The target is a Holliday junction endonuclease from Actinomycetota, or possibly one domain of it: MTAPYVVGLDLSLTATGVADINGTRTIKCGDLRGCDRFSWIVSDIFGDGTVQAADLVVIEGPAYSRALGAGHHEAAGLWWHIVYRLTAHGVPYAVVPPTSLKKYTTGKGNATKPDMRMALFQRAGLDLRDDNQVDAWWLRAAGLDHLGSPPVELPQGAA

The starting design is a 74-residue minibinder: NPPDMTIIVPLPPKSPDDPHIRKFAVEVRRDPDDPKASIAIVYLVVFNKRTGEVTVEKVARLSARELLAWPRAQ

The predicted pose of the binder on its target:
Amino acid sequence: MTAPYVVGLDLSLTATGVADINGTRTIKCGDLRGCDRFSWIVSDIFGDGTVQAADLVVIEGPAYSRALGAGHHEAAGLWWHIVYRLTAHGVPYAVVPPTSLKKYTTGKGNATKPDMRMALFQRAGLDLRDDNQVDAWWLRAAGLDHLGSPPVELPQGAA
Amino acid sequence: NPPDMTIIVPLPPKSPDDPHIRKFAVEVRRDPDDPKASIAIVYLVVFNKRTGEVTVEKVARLSARELLAWPRAQ
Repeated sequence: MTAPYVVGLDLSLTATGVADINGTRTIKCGDLRGCDRFSWIVSDIFGDGTVQAADLVVIEGPAYSRALGAGHHEAAGLWWHIVYRLTAHGVPYAVVPPTSLKKYTTGKGNATKPDMRMALFQRAGLDLRDDNQVDAWWLRAAGLDHLGSPPVELPQGAA
Repeated sequence: NPPDMTIIVPLPPKSPDDPHIRKFAVEVRRDPDDPKASIAIVYLVVFNKRTGEVTVEKVARLSARELLAWPRAQ
């Protein structure tokens, strides 16, 4: 039985995390800004055609406080552009709120970045040092779980 | 348990002139009777861009195995 092809996306203007069947990576933008940065991120996600073939893309939704904050309109623009591209390519996708992801991974909706990284190490034996890759990994894991191919179970003693 | 999800499955227009924008909205949650399985309720959502009308119709209840196969029937 072939596992579903699921991609997790933790969108960020500076350091987008991607998790897929080949592992995790961070899209780093260096000194790029504005539309050049947009193009760089979009090209990385969609450029080789693999995301277009996904069975499911799981993307983190915005936190409400960030959605209301000044100066975050560029981040919202990236988010909607990625969703628009998924829609245009007919790719199934789901949006997971940050608090729901935190609760899934740690049992607490207010988990910190170190908590999320520790949960990954405890539950999957992976020491990913990049918080964006950690979040992307958990997004993908939630999708896989629902599709009947959950990632490795927690190591004994993880809570 | 993984978070409840709504999976959006976009559908292509039936023709270039079709005023209907269609998608499946698939509500997925853990099966209360089986902690290792999920169940999915599929809704067909149709927005008519000419009239502004929206309809939502439940069209299927799927197991995890059936859900995996669902997008390929499109």

The site includes a target strand, Tyr93 to Val96, with which the binder's first strand pairs, along with the target's nearby Leu56 and a helix bearing Asp145, His146 and Leu147. All structures and binding outcomes here come from computation, not measurement. Each variant is built on the best design so far, and its edits carry forward only if they improve on it.

## Variant 1

Q: Binder Ile7 rests against target Leu56, and binder Ser38 hydrogen-bonds to target His146. Does changing isoleucine 7 to methionine and serine 38 to arginine strengthen predicted binding?

A: No, predicted binding weakens greatly. Met7 still meets Leu56, while Arg38 forms a salt bridge with target Asp145 and binder Arg30 loses its own. The arginines may compete, but neither edit can be blamed alone.

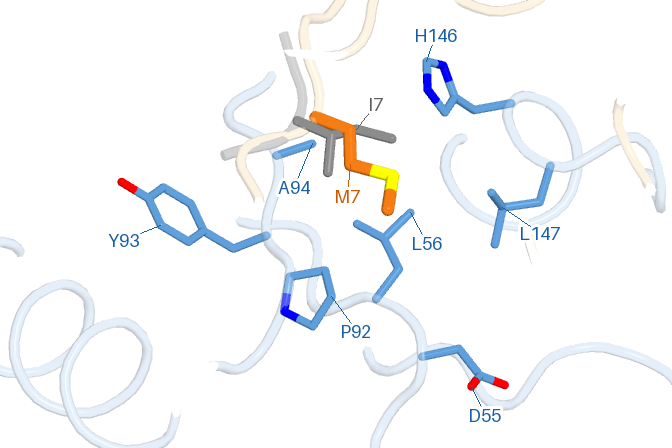
Isoleucine 7 (gray) to methionine (orange), with target residues including Leu56, Ala94 and His146 in blue. Dashes in these pictures mark polar contacts in a single prediction; the text counts only contacts that most of the models share.

## Variant 2

Q: Leu67, in the binder's helix, touches target Leu147. In the model, does changing leucine 67 to alanine tighten or loosen the complex?

A: Neither; the modelled complex holds about as well. Ala67 loses the contact, but binder Leu68 picks up Leu147, which may compensate.

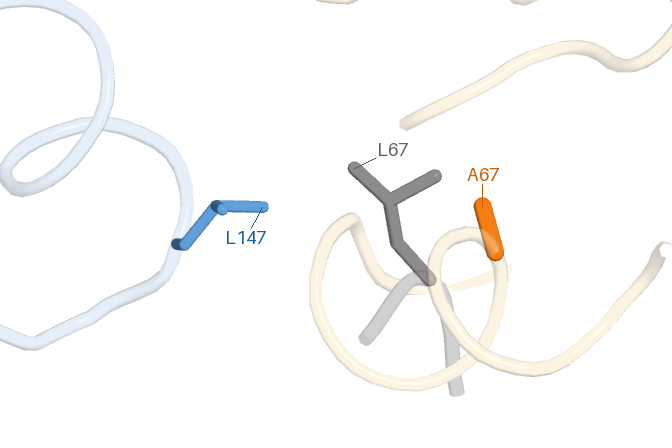
Leucine 67 to alanine, beside target Leu147.

## Variant 3

Q: Binder Asn1 only grazes target Tyr104. With asparagine 1 changed to tyrosine, how would the binder fare?

A: Likely worse than the best design so far. The ring merely brushes target Tyr104 and Pro155, and these contacts do not explain the decline.

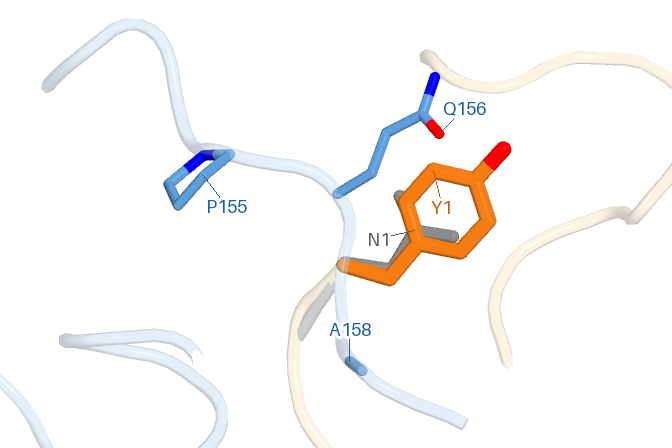
Asparagine 1 to tyrosine, near target Pro155, Gln156 and Ala158.

## Variant 4

Q: Ala37, in a binder loop, has no lasting target contact. Does changing alanine 37 to glycine bring stronger predicted binding?

A: No; predicted binding stays about level. Glycine makes no lasting contact either, so the methyl group seems dispensable.

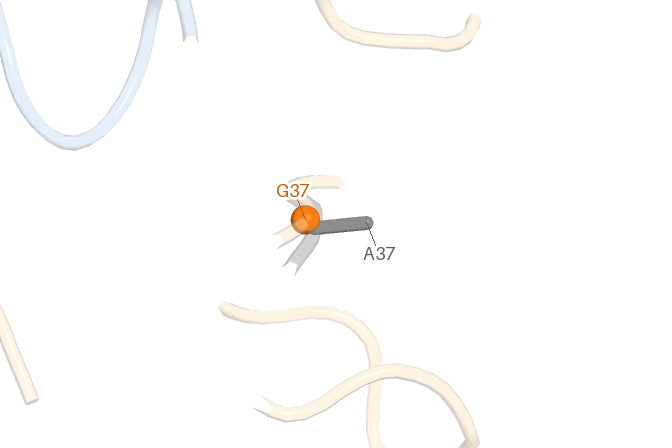
Alanine 37 to glycine, with no target residue close enough to draw.

## Variant 5

Q: Ile7, on the binder's first strand, lies against target Leu56. Does changing isoleucine 7 to threonine tighten or loosen the modelled complex?

A: It loosens the modelled complex severely, leaving no reliable placement for the binder. Threonine is also branched but is smaller and polar, probably a poor match for this hydrophobic patch.

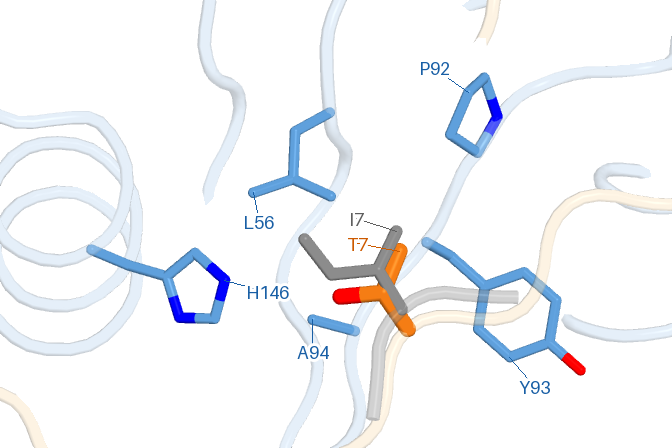
Isoleucine 7 to threonine, with target Leu56, Pro92, Tyr93, Ala94 and His146.

## Variant 6

Q: Binder Leu67 leans on target Leu147. How would the design fare after changing leucine 67 to methionine?

A: Likely on par with the best design so far. Methionine keeps the contact. Since alanine is also tolerated, this side chain appears to contribute little.

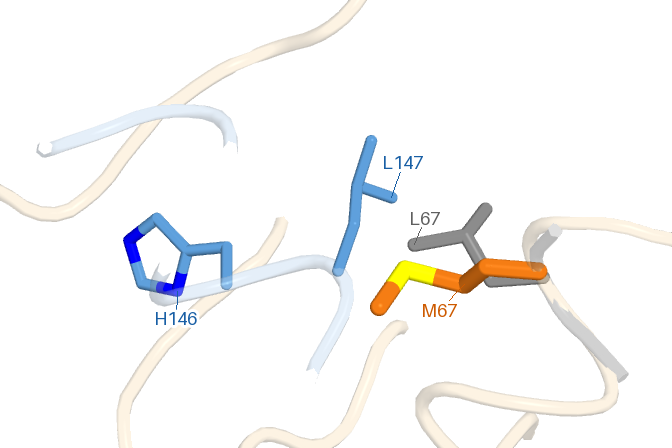
Leucine 67 to methionine, beside target His146 and Leu147.

## Variant 7

Q: Asp4, on the binder's first strand, skims target His146. Does changing aspartate 4 to serine strengthen computed binding?

A: No; computed binding is much the same. Ser4 skims His146 too, while other contacts come and go, suggesting that the negative charge matters little.

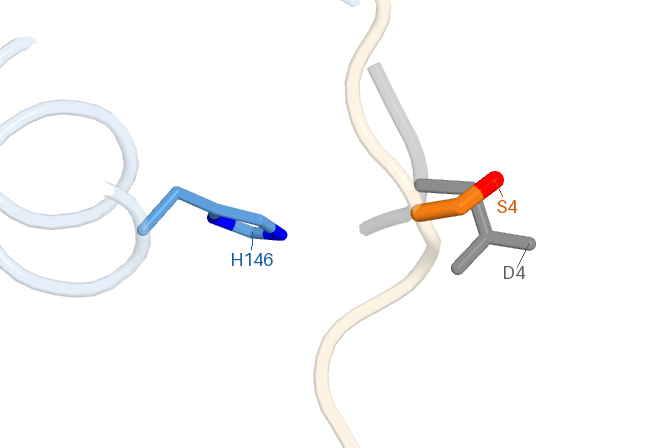
Aspartate 4 to serine, near target His146.

## Variant 8

Q: Ser38, on the binder's third strand, sits against target His146 and hydrogen-bonds to it. In the model, does changing serine 38 to glutamine tighten or loosen the complex?

A: The modelled complex loosens greatly. Gln38 finds no steady partner, and binder Arg30 loses its salt bridge to target Asp145. Glutamine can form hydrogen bonds, but is probably too long to replace serine here.

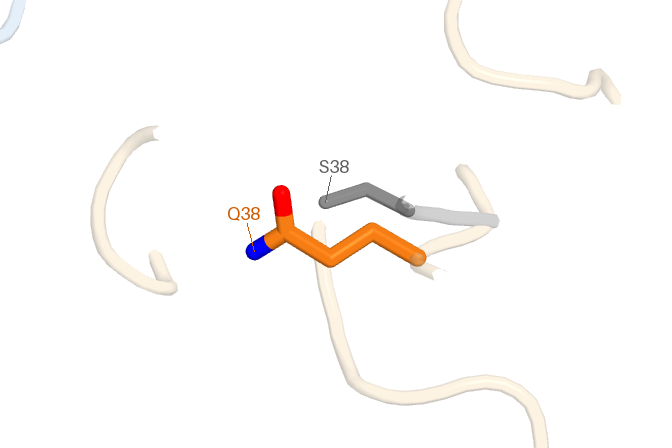
Serine 38 to glutamine, with the old binder laid onto the new pose and no target residue close enough to draw.

## Variant 9

Q: Arg29, on the binder's second strand, scarcely reaches target His146. With arginine 29 changed to tyrosine, how would the binder fare?

A: Likely better, so the edit is kept. Tyr29 has no steady target contact, but binder Thr6 gains a backbone hydrogen bond with target Val95, and binder Asp4 and Ile7 meet target His146 and Ala94, respectively. Binder Pro2 loses contacts. The benefit may be indirect, through longer strand pairing.

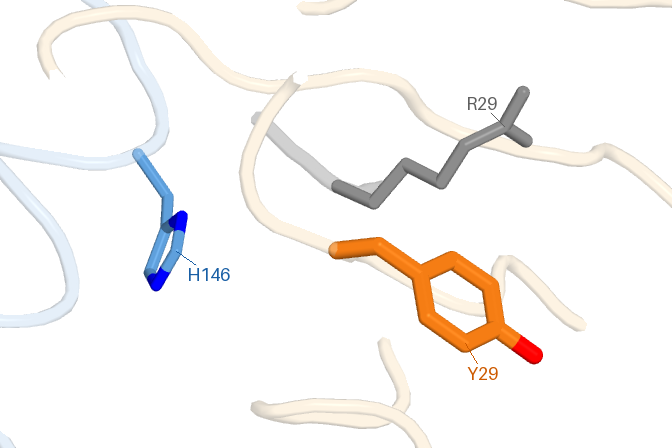
Arginine 29 to tyrosine, near target His146.

## Variant 10

Q: Asp33, in a binder loop, makes no sustained target contact. Does changing aspartate 33 to asparagine strengthen predicted binding?

A: No; the prediction roughly matches the best design so far. Asn33 is equally uninvolved, which probably explains why the charge can go.

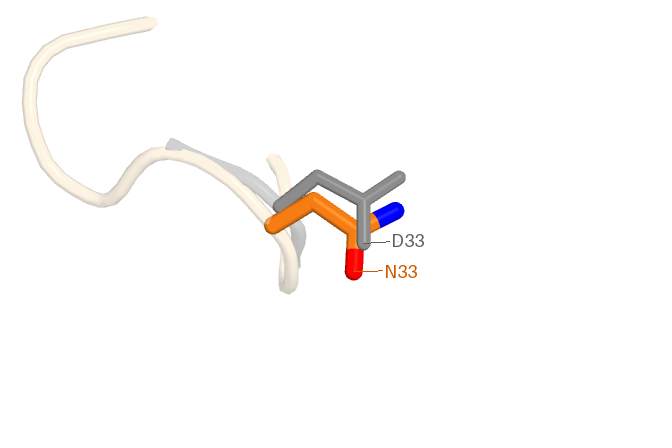
Aspartate 33 to asparagine, with no target residue near enough to show.

## Variant 11

Q: Binder Ser38 still hydrogen-bonds to target His146. Does changing serine 38 to leucine tighten or loosen the computed complex?

A: It loosens the computed complex. Leucine touches His146, but its side chain cannot hydrogen-bond, and the backbone bond between binder Thr6 and target Val95 disappears. Together with the glutamine result, this suggests a need for both small size and polarity.

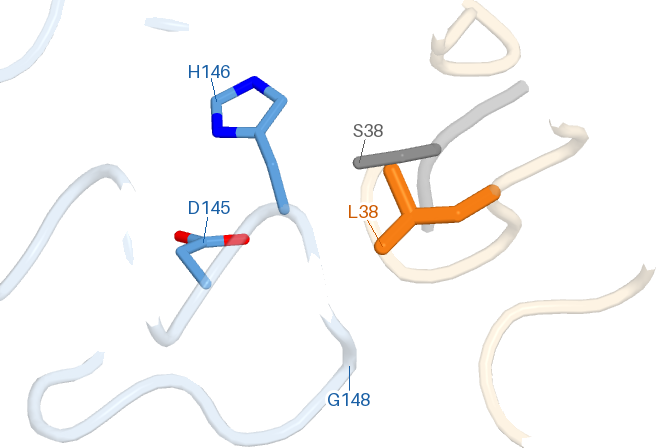
Serine 38 to leucine, with target Asp145, His146 and Gly148.

## Variant 12

Q: Pro35, in a binder loop, rests on target Ala159. How would the design fare after changing proline 35 to valine?

A: Likely far worse. Val35 loses that contact and the binder shifts, parting its Ile7 from target Leu56 and its Val28 from target His146. Proline's rigid ring may hold the loop in a shape that seats the wider interface.

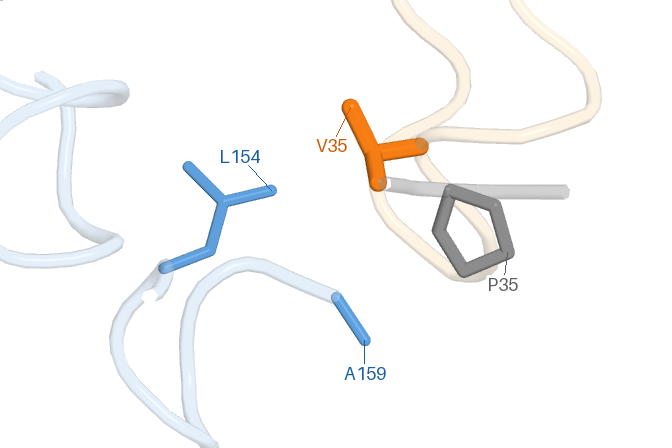
Proline 35 to valine, near target Leu154 and Ala159.

## Variant 13

Q: Ala25 and Ser63, on the binder's second and fourth strands, have no steady target contacts. Does changing alanine 25 to arginine and serine 63 to proline strengthen predicted binding?

A: Yes, stronger binding is predicted, and both edits carry forward. Neither new residue engages the target. Among other shifts, binder Met5 trades target Ala142 for Ala94 and Gly143, and binder Leu68 meets target Asp55. The effect seems indirect and cannot be credited to either edit alone.

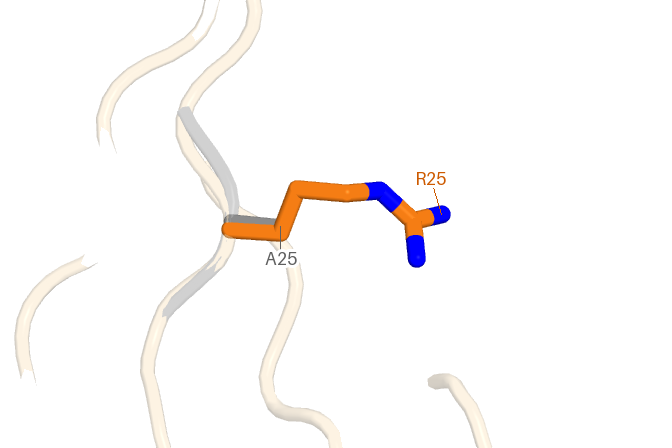
Alanine 25 to arginine, with no target residue within drawing distance.

## Variant 14

Q: Binder Met5 nestles among target Ala94, Val96, Gly143 and His146, and binder Val28 also touches His146. Does changing methionine 5 to lysine and valine 28 to isoleucine tighten or loosen the modelled complex?

A: The modelled complex loosens drastically, and no trustworthy arrangement emerges. Burying lysine's charge in a largely nonpolar pocket is a plausible cause, though the bulkier isoleucine could also crowd His146.

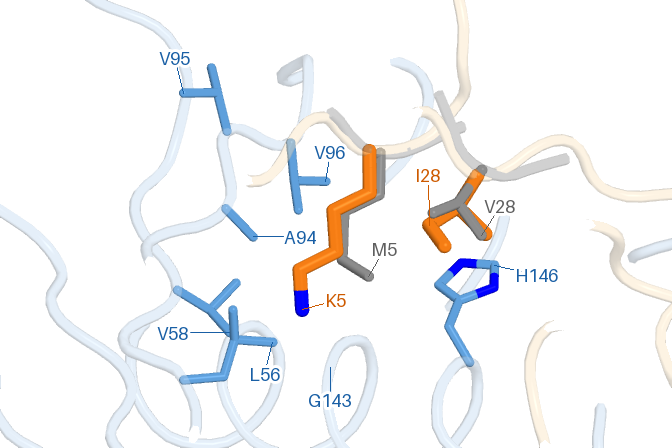
Methionine 5 to lysine and valine 28 to isoleucine, laid onto the earlier design's pose, with target residues including Ala94, Val96, Gly143 and His146.

## Variant 15

Q: Pro71, in the binder's helix, has no lasting target contact in the best design so far. With proline 71 changed to valine, how would the binder fare?

A: Likely better, and the edit is kept. Val71 makes no lasting contact either, but binder Leu68 gains target Leu147 and binder Pro10 gains target Val91. Replacing proline restores a backbone hydrogen-bond donor, which may help the helix settle.

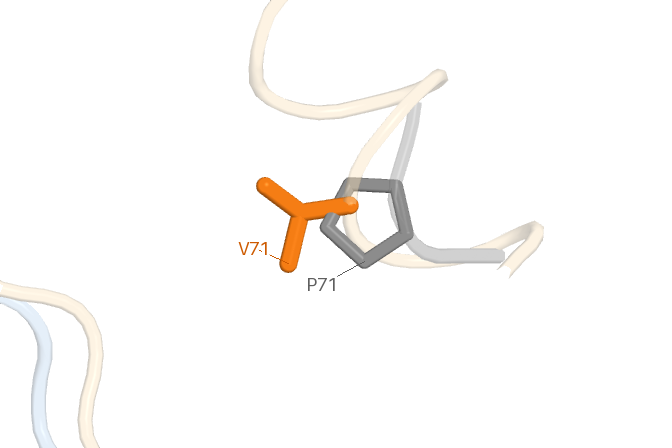
Proline 71 to valine, with no target residue close enough to appear.

## Variant 16

Q: Binder Pro10 lies against target Thr87, Gly90 and Val91, while binder Arg30 forms a salt bridge with target Asp145 and touches Leu154. Does changing proline 10 to alanine and arginine 30 to methionine strengthen predicted binding?

A: No, predicted binding is far weaker. Ala10 only grazes Thr87. The uncharged Met30 gives up the salt bridge and rests on target His146, which binder Ser38 no longer contacts. Lost packing and lost polar bonds may both matter, but the two edits are not tested separately.

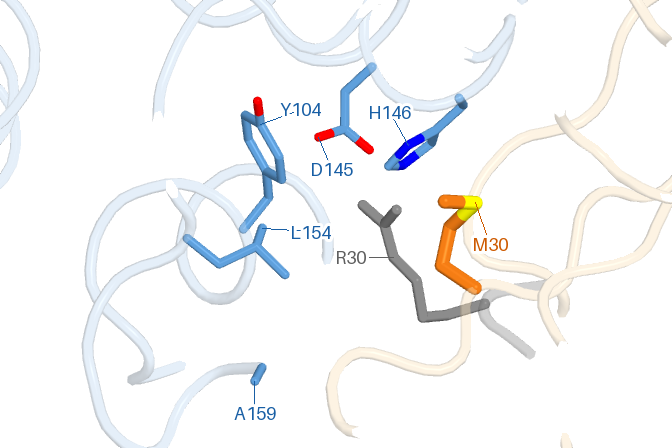
Arginine 30 to methionine, with target residues including Asp145, His146 and Leu154.

## The resulting design

The best design overall carries arginine 29 to tyrosine, alanine 25 to arginine, serine 63 to proline and proline 71 to valine, and is predicted to bind far better than the start.

Its sequence is: NPPDMTIIVPLPPKSPDDPHIRKFRVEVYRDPDDPKASIAIVYLVVFNKRTGEVTVEKVARLPARELLAWVRAQ

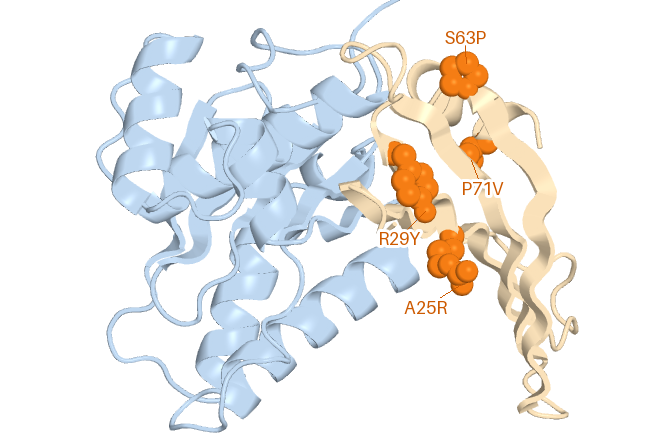
The whole final complex, with the target pale blue, the binder pale orange and the changed side chains as orange spheres.

## What this target wants

The predictions favor a binder strand whose backbone pairs, at Thr6 and Ile8, with target Val95 and Tyr93. Nonpolar binder side chains line this pairing: Met5 by target Ala94 and Val96, Ile7 on target Leu56, Val9 on target Pro92, and Pro10 by target Thr87. At the target helix, they favor the binder's small, hydrogen-bonding Ser38 and nonpolar Val28 against His146, and its positively charged Arg30 opposite Asp145. The cases for Met5, Pro10, Val28 and Arg30 rest on contacts and paired edits.

Binder positions 4, 33, 37 and 67 tolerate the edits tried, and every predicted gain comes from positions without steady target contact. The predictions therefore favor adjusting the surrounding scaffold while avoiding a small polar residue at 7, a larger residue at 38, tyrosine at 1, loss of proline at 35 and, probably, a charge at 5.